Q: The target is a DUF4258 domain-containing protein from Rhodospirillales, or possibly one domain of it: MPDPIPFRRPVNWQALRASDAERIVRERSEKTENVKLSEHAFDRIEERSIIADDVYDILRTGFIDGEPRADEDAWTVVMTKRMPGTRRAGVVTLIMQQDAAVFVKTVEWMDWTR

The starting design is a 75-residue minibinder: MSDEDRRRLINIMMRYGKRFTMEDKNELLRLVGLLPTGDPREIADSFYALLEKNGVVISEEDRRIVEEIVRRAEQ

The two are predicted to dock like this:
């Protein structure tokens, strides 16, 4: 019998920690069907075509930028990753406790990180 | 596939995808996410199927570009 998986501290959705938000986005986005775009995000991805095929990579292996921000019944979580060359890309997401989706609000090229 | 070819293919797919239903826009993004590891021929054929499903006509020039990218990727 496999050992039980280690018990993890429950996520506090009333005051979402950055580390929990980052992990939730990474874990949910492993399933491609969980990643959903708004029409606005689709338009921004089209405008920024260089990062469109990296959306899944950024969500799965990127790092949270700043703190999650409460937004009604959801949390805005920005995931970032350094891309080839000299730029950092960001994906602005919404996550909710009751929905396994990672909603992509927009994608952007971000300024250099130090 | 070269980064330039990938970029160009994504640009074409996303431009035509603006006319898709929201469900098919999300399917198109899934196809884009497969470009690094998937079969370019299968991805292109799925894109053509989405075009037909949505009643969107691809220009002869853009189709030629897609086919050339796929052909190069198969070498």
């Amino acid at each position: 019998m496999p050992d039980p998986i280690p018990f993890r501290r429950p996520v506090n959705w009333q005051a979402l920690r950055a580390s929990d938000a980052e992990r939730i986005v990474r874990e949910r986005s492993e399933k491609t069907e969980n990643v959903k775009l708004s029409e606005h995000a689709f338009d921004r991805i089209e405008e920024r075509s260089i990062i469109a095929d990296d959306v899944y990579d950024i969500l799965r292996t990127g790092f949270i930028d700043g703190e999650p921000r409460a937004d009604e019944d959801a949390w805005t979580v920005v995931m970032t990753k350094r891309m080839p060359g000299t730029r950092r890309a960001g994906v602005v997401t919404l996550i909710m406790q009751q929905d396994a989706a990672v909603f992509v609000k927009t994608v952007e090229w971000m300024d250099w990180t130090r | 596939m070269s980064d330039e070819d990938r970029r160009r293919l994504i640009n074409i797919m996303m431009r035509y995808g603006k006319r898709f239903t929201m469900e098919d826009k999300n399917e198109l993004l899934r196809l884009v996410g497969l470009l690094p590891t998937g079969d370019p021929r299968e991805i292109a054929d799925s894109f053509y199927a989405l075009l037909e499903k949505n009643g969107v006509v691809i220009s002869e020039e853009d189709r030629r570009i897609v086919e050339e990218i796929v052909r190069r990727a198969e070498q």

Where do they meet?

A: The binder's first two helices lie against a mostly helical site. There the target offers hydrophobic L37, F42, I45, A52 and Y56, along with acidic E39, E46 and D53. All structures and binding changes here come from a computational model, and none is measured.

Q: In the first round, what does the binder substitution M22L do to affinity?

A: It raises predicted affinity, so this design becomes the incumbent, the best so far. In helix 2, M22 touches the target's L37, S38 and E39, while leucine touches only E39. A smaller footprint doesn't explain a gain, though leucine's lower flexibility and good fit to helices may help.

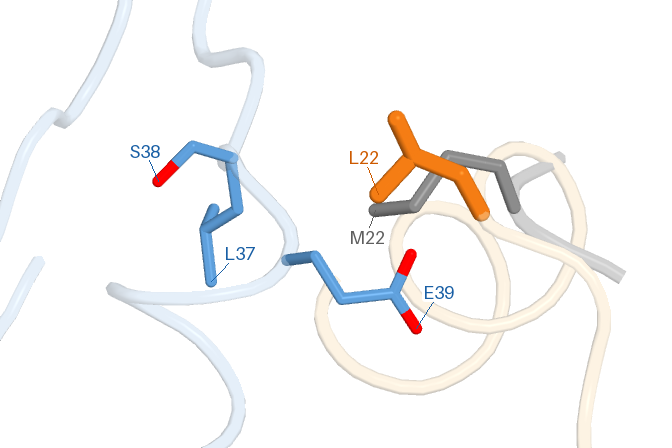
M22L near the target's L37, S38 and E39, with the old side chain gray, the new one orange and target residues blue. Dashes in these pictures mark polar contacts in a single prediction; some don't hold up in repeat predictions, and the text doesn't count them.

Q: What is the expected effect of K25V?

A: Much weaker binding, so L22 remains the only change. The binder's K25, in helix 2, rests against the target's F42 and forms a salt bridge with E39. The valine variant yields no reliable complex, plausibly because a short, neutral side chain cannot do both jobs.

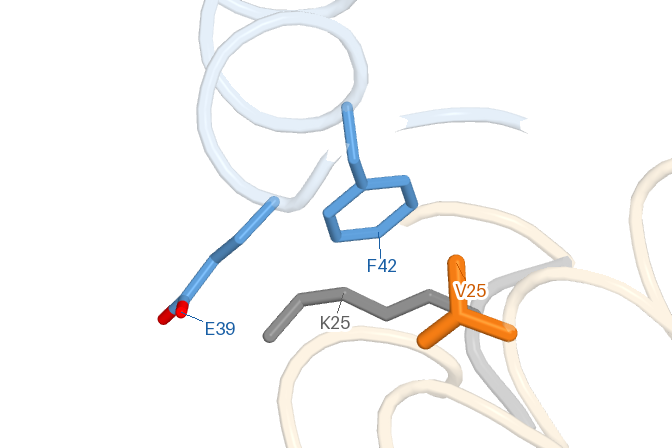
K25V with the target's E39 and F42.

Q: Does the G33V variant bind less well than the incumbent?

A: No, about as well in the prediction, and it is not kept. Glycine in helix 2 only grazes the target's Y56, whereas valine sits against it, and the binder's L29 gains contact with the target's F42. However, the binder's I10 leaves the target's D53, and its R30 comes near the target's like-charged K36. These changes may cancel.

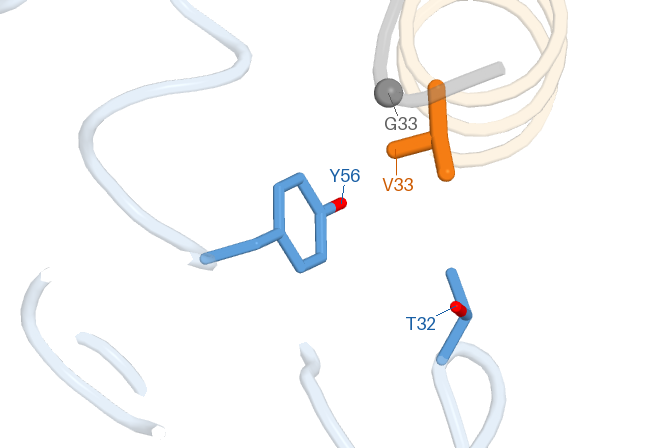
G33V with the target's T32 and Y56.

Q: What does L28F do to affinity?

A: The model says it reduces it, so leucine stays. L28, in helix 2, lies against the target's F42. Two aromatic rings can pair well, but this variant has no dependable bound structure. The ring may be too bulky for the space.

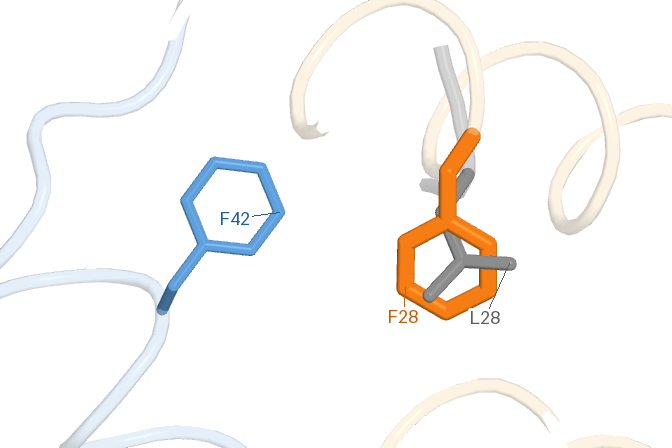
L28F with the target's F42.

Q: What should we expect from L22N?

A: Diminished binding is expected, and L22 is retained. Asparagine still touches the target's E39, but the binder's K25 loses its salt bridge to that residue. Position 22 may help set up the neighboring charge pair, and polar asparagine is also less suited to a helix.

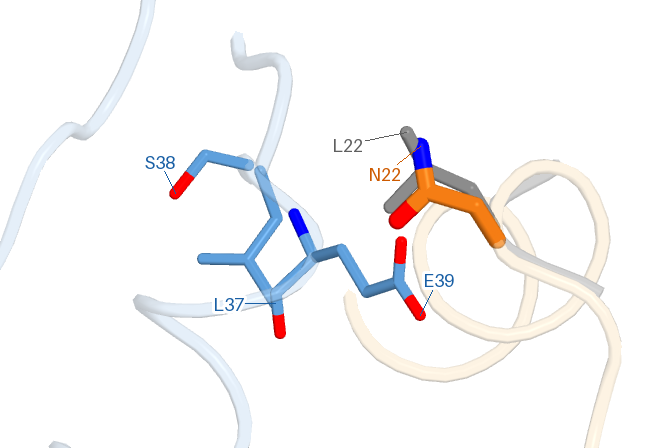
L22N with the target's L37, S38 and E39.

Q: Is K25H a weaker binder than the incumbent?

A: Yes, it is predicted to be far weaker, and is dropped. Lysine contacts the target's F42 and pairs with E39, but with histidine the model cannot place the binder with confidence. Histidine is shorter and mostly uncharged at neutral pH, so it is probably a poor partner for the glutamate.

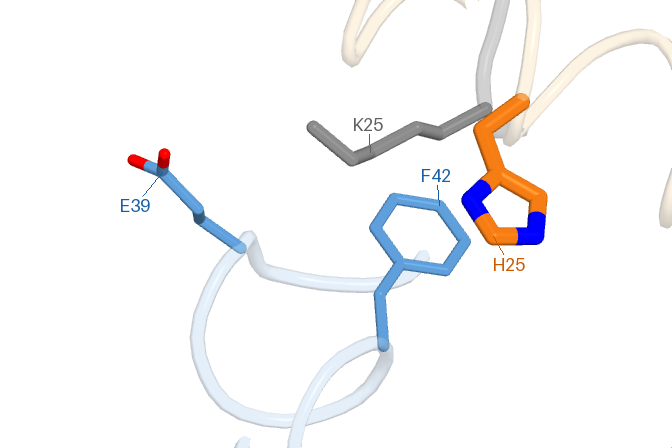
K25H with the target's E39 and F42.

Q: How does K18L affect affinity?

A: It sharply reduces computed affinity, so lysine stays. K18, in helix 1, lies along the target's E46 and makes a salt bridge with it. Leucine has no charge to offer, which may be why no trustworthy docking emerges.

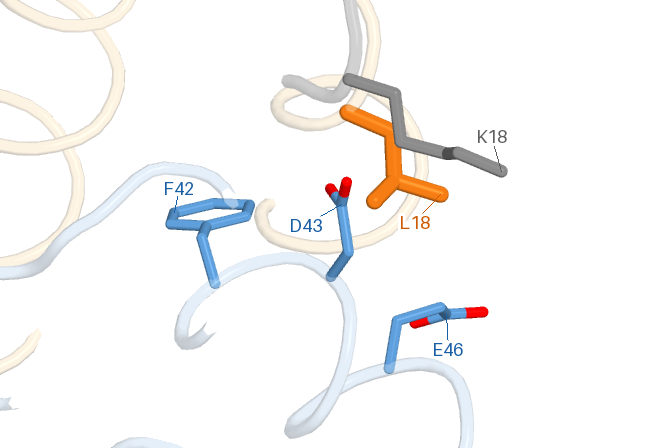
K18L with the target's F42, D43 and E46.

Q: What is the expected effect of N26D?

A: A large loss of binding, and the incumbent stands. N26, in helix 2, touches the target's L37 and hydrogen-bonds to the backbone of that strand residue. With aspartate, the binder's placement is uncertain. The shape is similar, but aspartate lacks the amide's hydrogen-bond donor and brings negative charge to an acidic site. Either could matter.

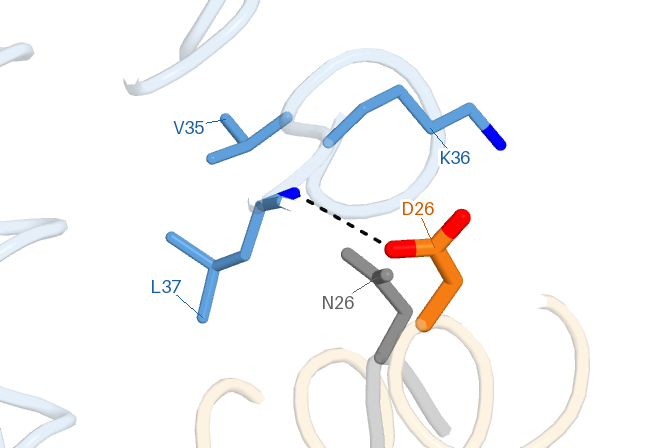
N26D with the target's V35, K36 and L37.

Q: Does R15Y bind less well than the incumbent?

A: Yes, the prediction is weaker, so arginine stays. R15, in helix 1, only brushes the target's E46, and tyrosine makes no consistent contact with the target. So slight a contact explains little, though arginine may attract the acidic surface from a distance.

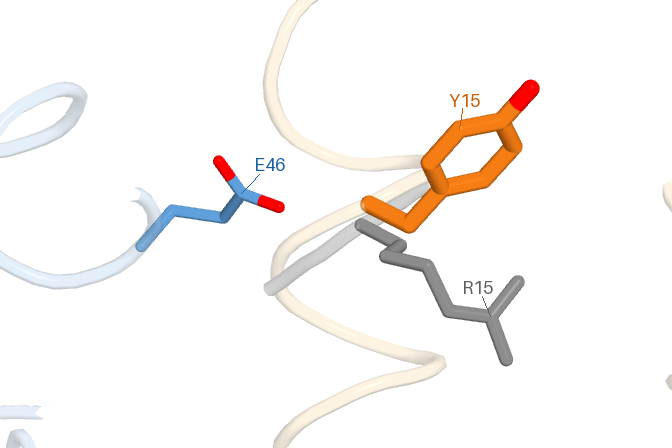
R15Y with the target's E46.

Q: What does L29F do to affinity?

A: It raises predicted affinity, and the new incumbent carries L22 and F29. Leucine, in helix 2, touches the target's L37 and Y56. Phenylalanine keeps those and reaches I45, A52 and V55, while its backbone hydrogen-bonds to Y56. The larger ring appears to fill hydrophobic space that leucine leaves open.

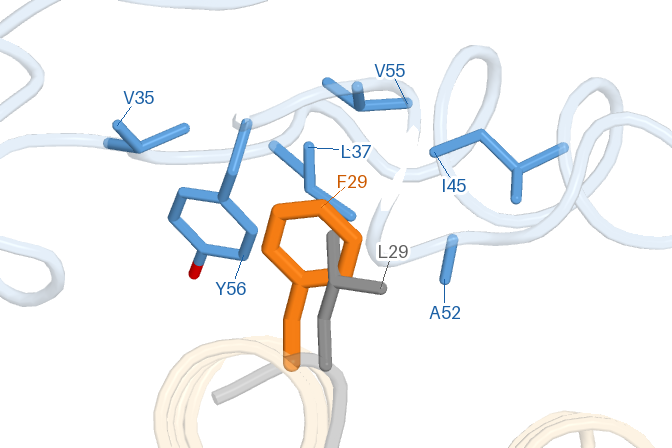
L29F with the target's V35, L37, I45, A52, V55 and Y56.

Q: What effect is expected from G33M?

A: Essentially none on binding, so glycine stays. Methionine turns glancing contacts with the target's T32 and Y56 into closer ones. Meanwhile, the binder's F29 loses both its packing and its hydrogen bond with Y56, and its V32 leaves the target's D53. As with valine, added bulk seems to trade some contacts for others.

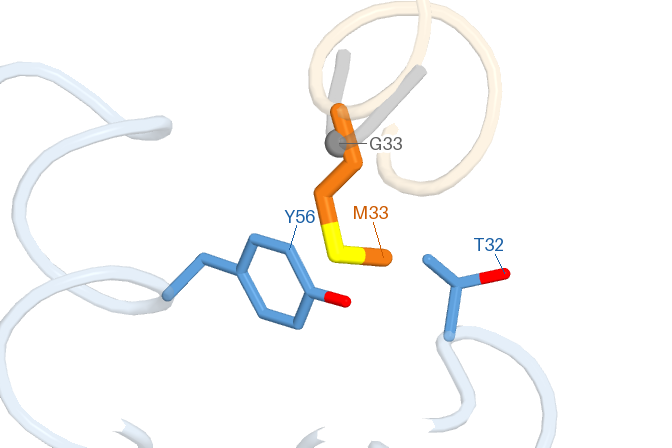
G33M with the target's T32 and Y56.

Q: Does R6H bind less well than the incumbent?

A: No, it is modelled as binding about equally, and is not adopted. R6, in helix 1, forms a salt bridge with the target's D53. Histidine lies against D53 and hydrogen-bonds to it instead, which suggests a full positive charge is dispensable here.

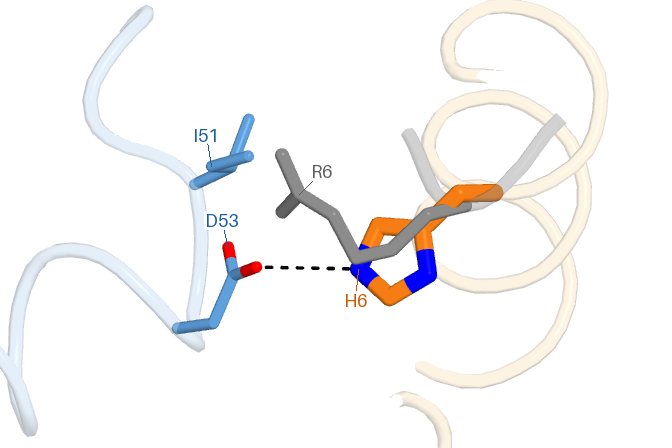
R6H with the target's I51 and D53.

Q: What does K18R do to affinity?

A: It leaves predicted affinity about where it is, and lysine remains. Arginine preserves both the packing and the salt bridge with the target's E46. Set beside the leucine result, this points to positive charge as the useful feature.

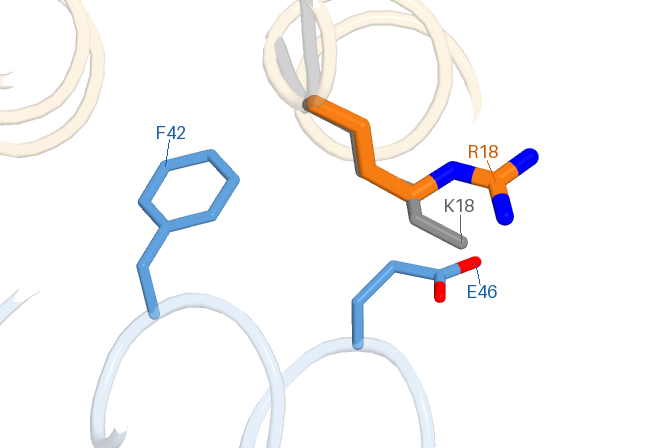
K18R with the target's F42 and E46.

Q: What is the expected effect of K25I?

A: It is expected to diminish binding, so it is set aside. Isoleucine still meets the target's F42 but loses contact with E39, including the salt bridge. Hydrophobic contact alone seems insufficient, consistent with valine and histidine, which also lack lysine's reach and dependable charge.

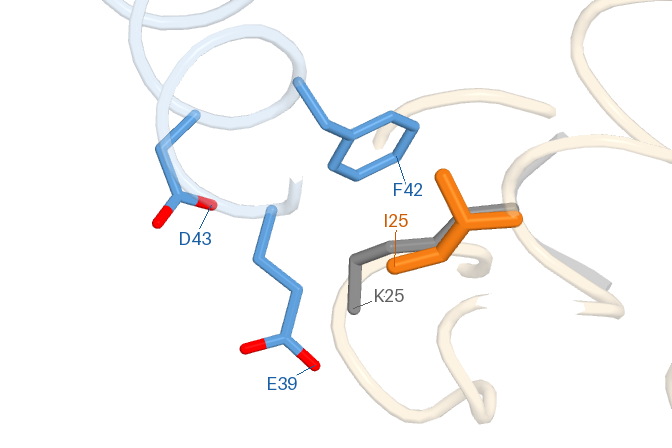
K25I with the target's E39, F42 and D43.

Q: Does M14K bind less well than the incumbent?

A: Yes, less well by the model, and methionine stays. M14, in helix 1, nestles against the target's F42, I45 and A52, whereas lysine merely skims E46. The binder's L22, N26 and F29 gain contact with F42, but its L28 loses it, and its R7 and I10 leave the target's I51 and D53, respectively. A charged side chain probably suits this nonpolar patch poorly.

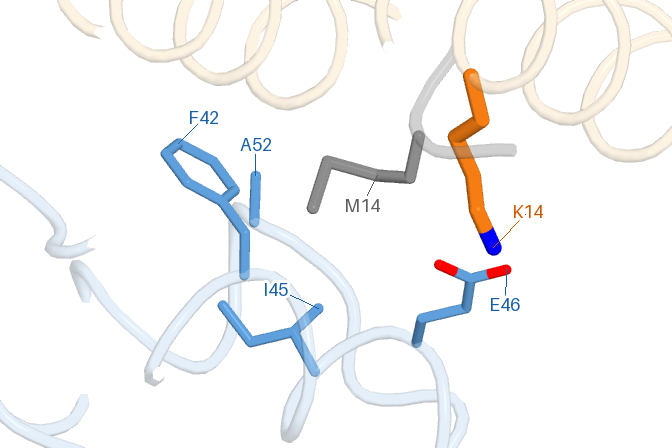
M14K with the target's F42, I45, E46 and A52.

Q: How does M14W affect affinity?

A: It greatly raises predicted affinity, and W14 joins L22 and F29 in the incumbent. Tryptophan keeps methionine's contacts with the target's F42, I45 and A52, extends to L37, and hydrogen-bonds to the backbone of F42. Its broad ring system likely covers the patch more fully, while its ring NH supplies a donor that methionine lacks.

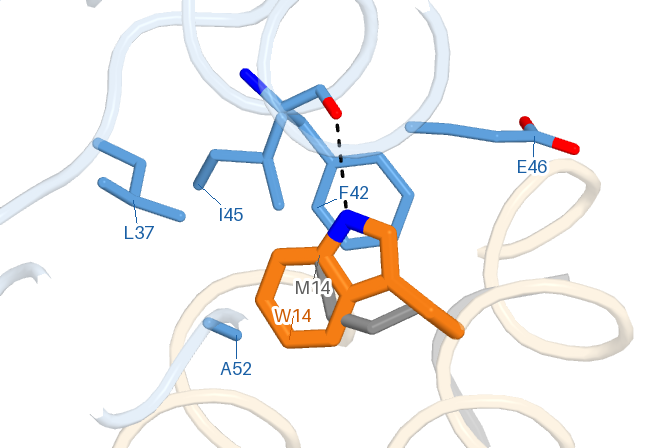
M14W with the target's L37, F42, I45, E46 and A52.

Q: What should we expect from R6Y?

A: No real effect on binding is expected, so arginine stays. Tyrosine remains against the target's D53 and replaces the salt bridge with a hydrogen bond. As with histidine, a polar partner for the aspartate appears to be enough.

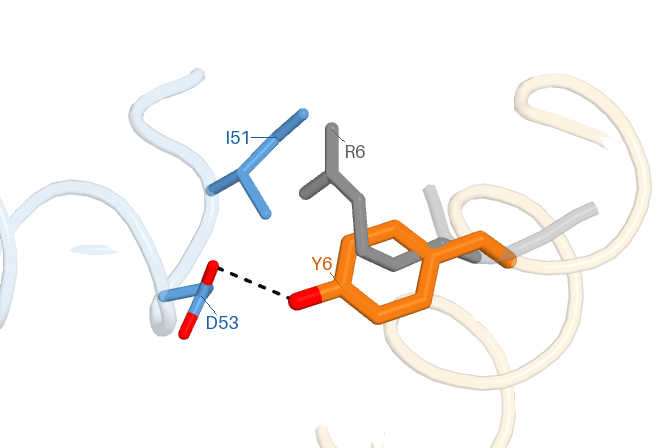
R6Y with the target's I51 and D53.

Q: With W14 in place, does K18R bind less well than the incumbent?

A: No, the predicted binding is about the same, and lysine is kept. Arginine no longer lies closely along the target's E46 but still forms the salt bridge. That again suggests the charge pair matters more than the exact packing.

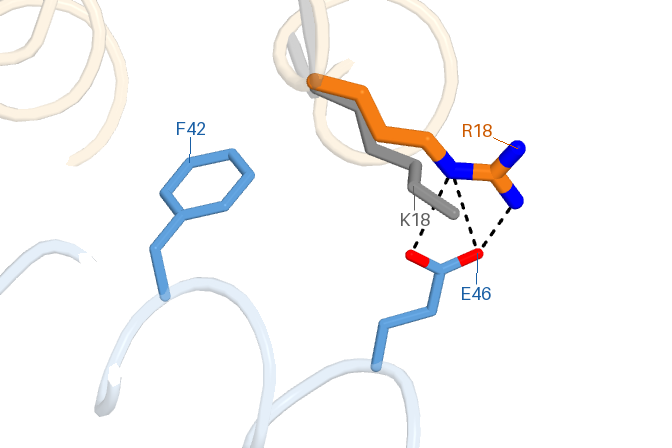
K18R in the W14 design, with the target's F42 and E46.

Q: What does N26L do to affinity?

A: It reduces predicted affinity substantially, so asparagine stays. N26 touches the target's K36 and L37 and hydrogen-bonds to the L37 backbone. Leucine retains only the packing against L37. Since both a charged and a nonpolar replacement fare badly, the amide's hydrogen bond is the likely common factor.

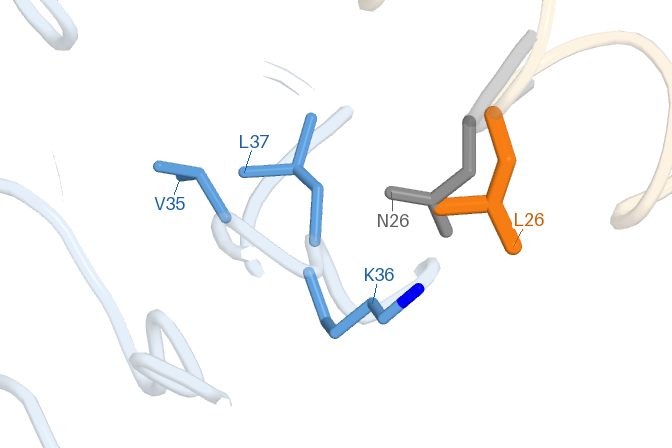
N26L with the target's V35, K36 and L37.

Q: Which design is best overall?

A: The one combining M22L, L29F and M14W. It is predicted to bind far better than the start, with a confidently modelled interface. Its sequence is: MSDEDRRRLINIMWRYGKRFTLEDKNELFRLVGLLPTGDPREIADSFYALLEKNGVVISEEDRRIVEEIVRRAEQ

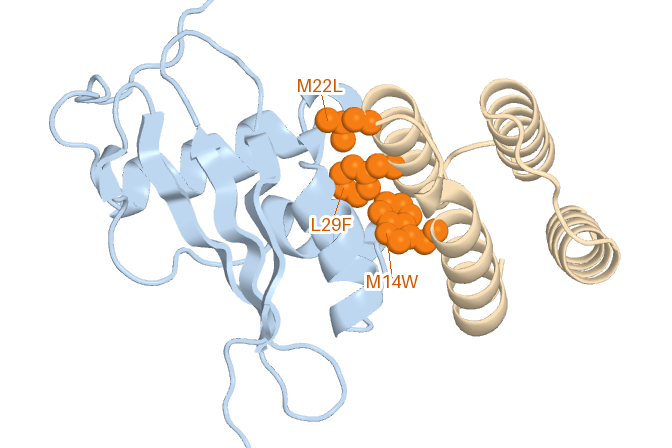
The final complex, with the target pale blue, the binder pale orange and side chains that differ from the start as orange spheres.

Q: What does this target want from a binder?

A: The predictions favor large aromatics at binder positions 14 and 29. In the final model, W14 covers the target's L37, F42, I45 and A52, while F29 meets V35, L37, V55 and Y56. Around them, the favored residues are lysine at 25 for the target's E39 and F42, lysine or arginine at 18 for E46, and asparagine at 26 for the L37 backbone.

Leucine does best of the residues tried at 22 and 28, and arginine beats tyrosine at 15. Position 6 accepts arginine, histidine or tyrosine opposite the target's D53, and extra bulk at 33 brings no net predicted gain. The model argues against removing the positive charge at 18 or 25, replacing the amide at 26, putting lysine at 14 or asparagine at 22, and enlarging 28 to phenylalanine.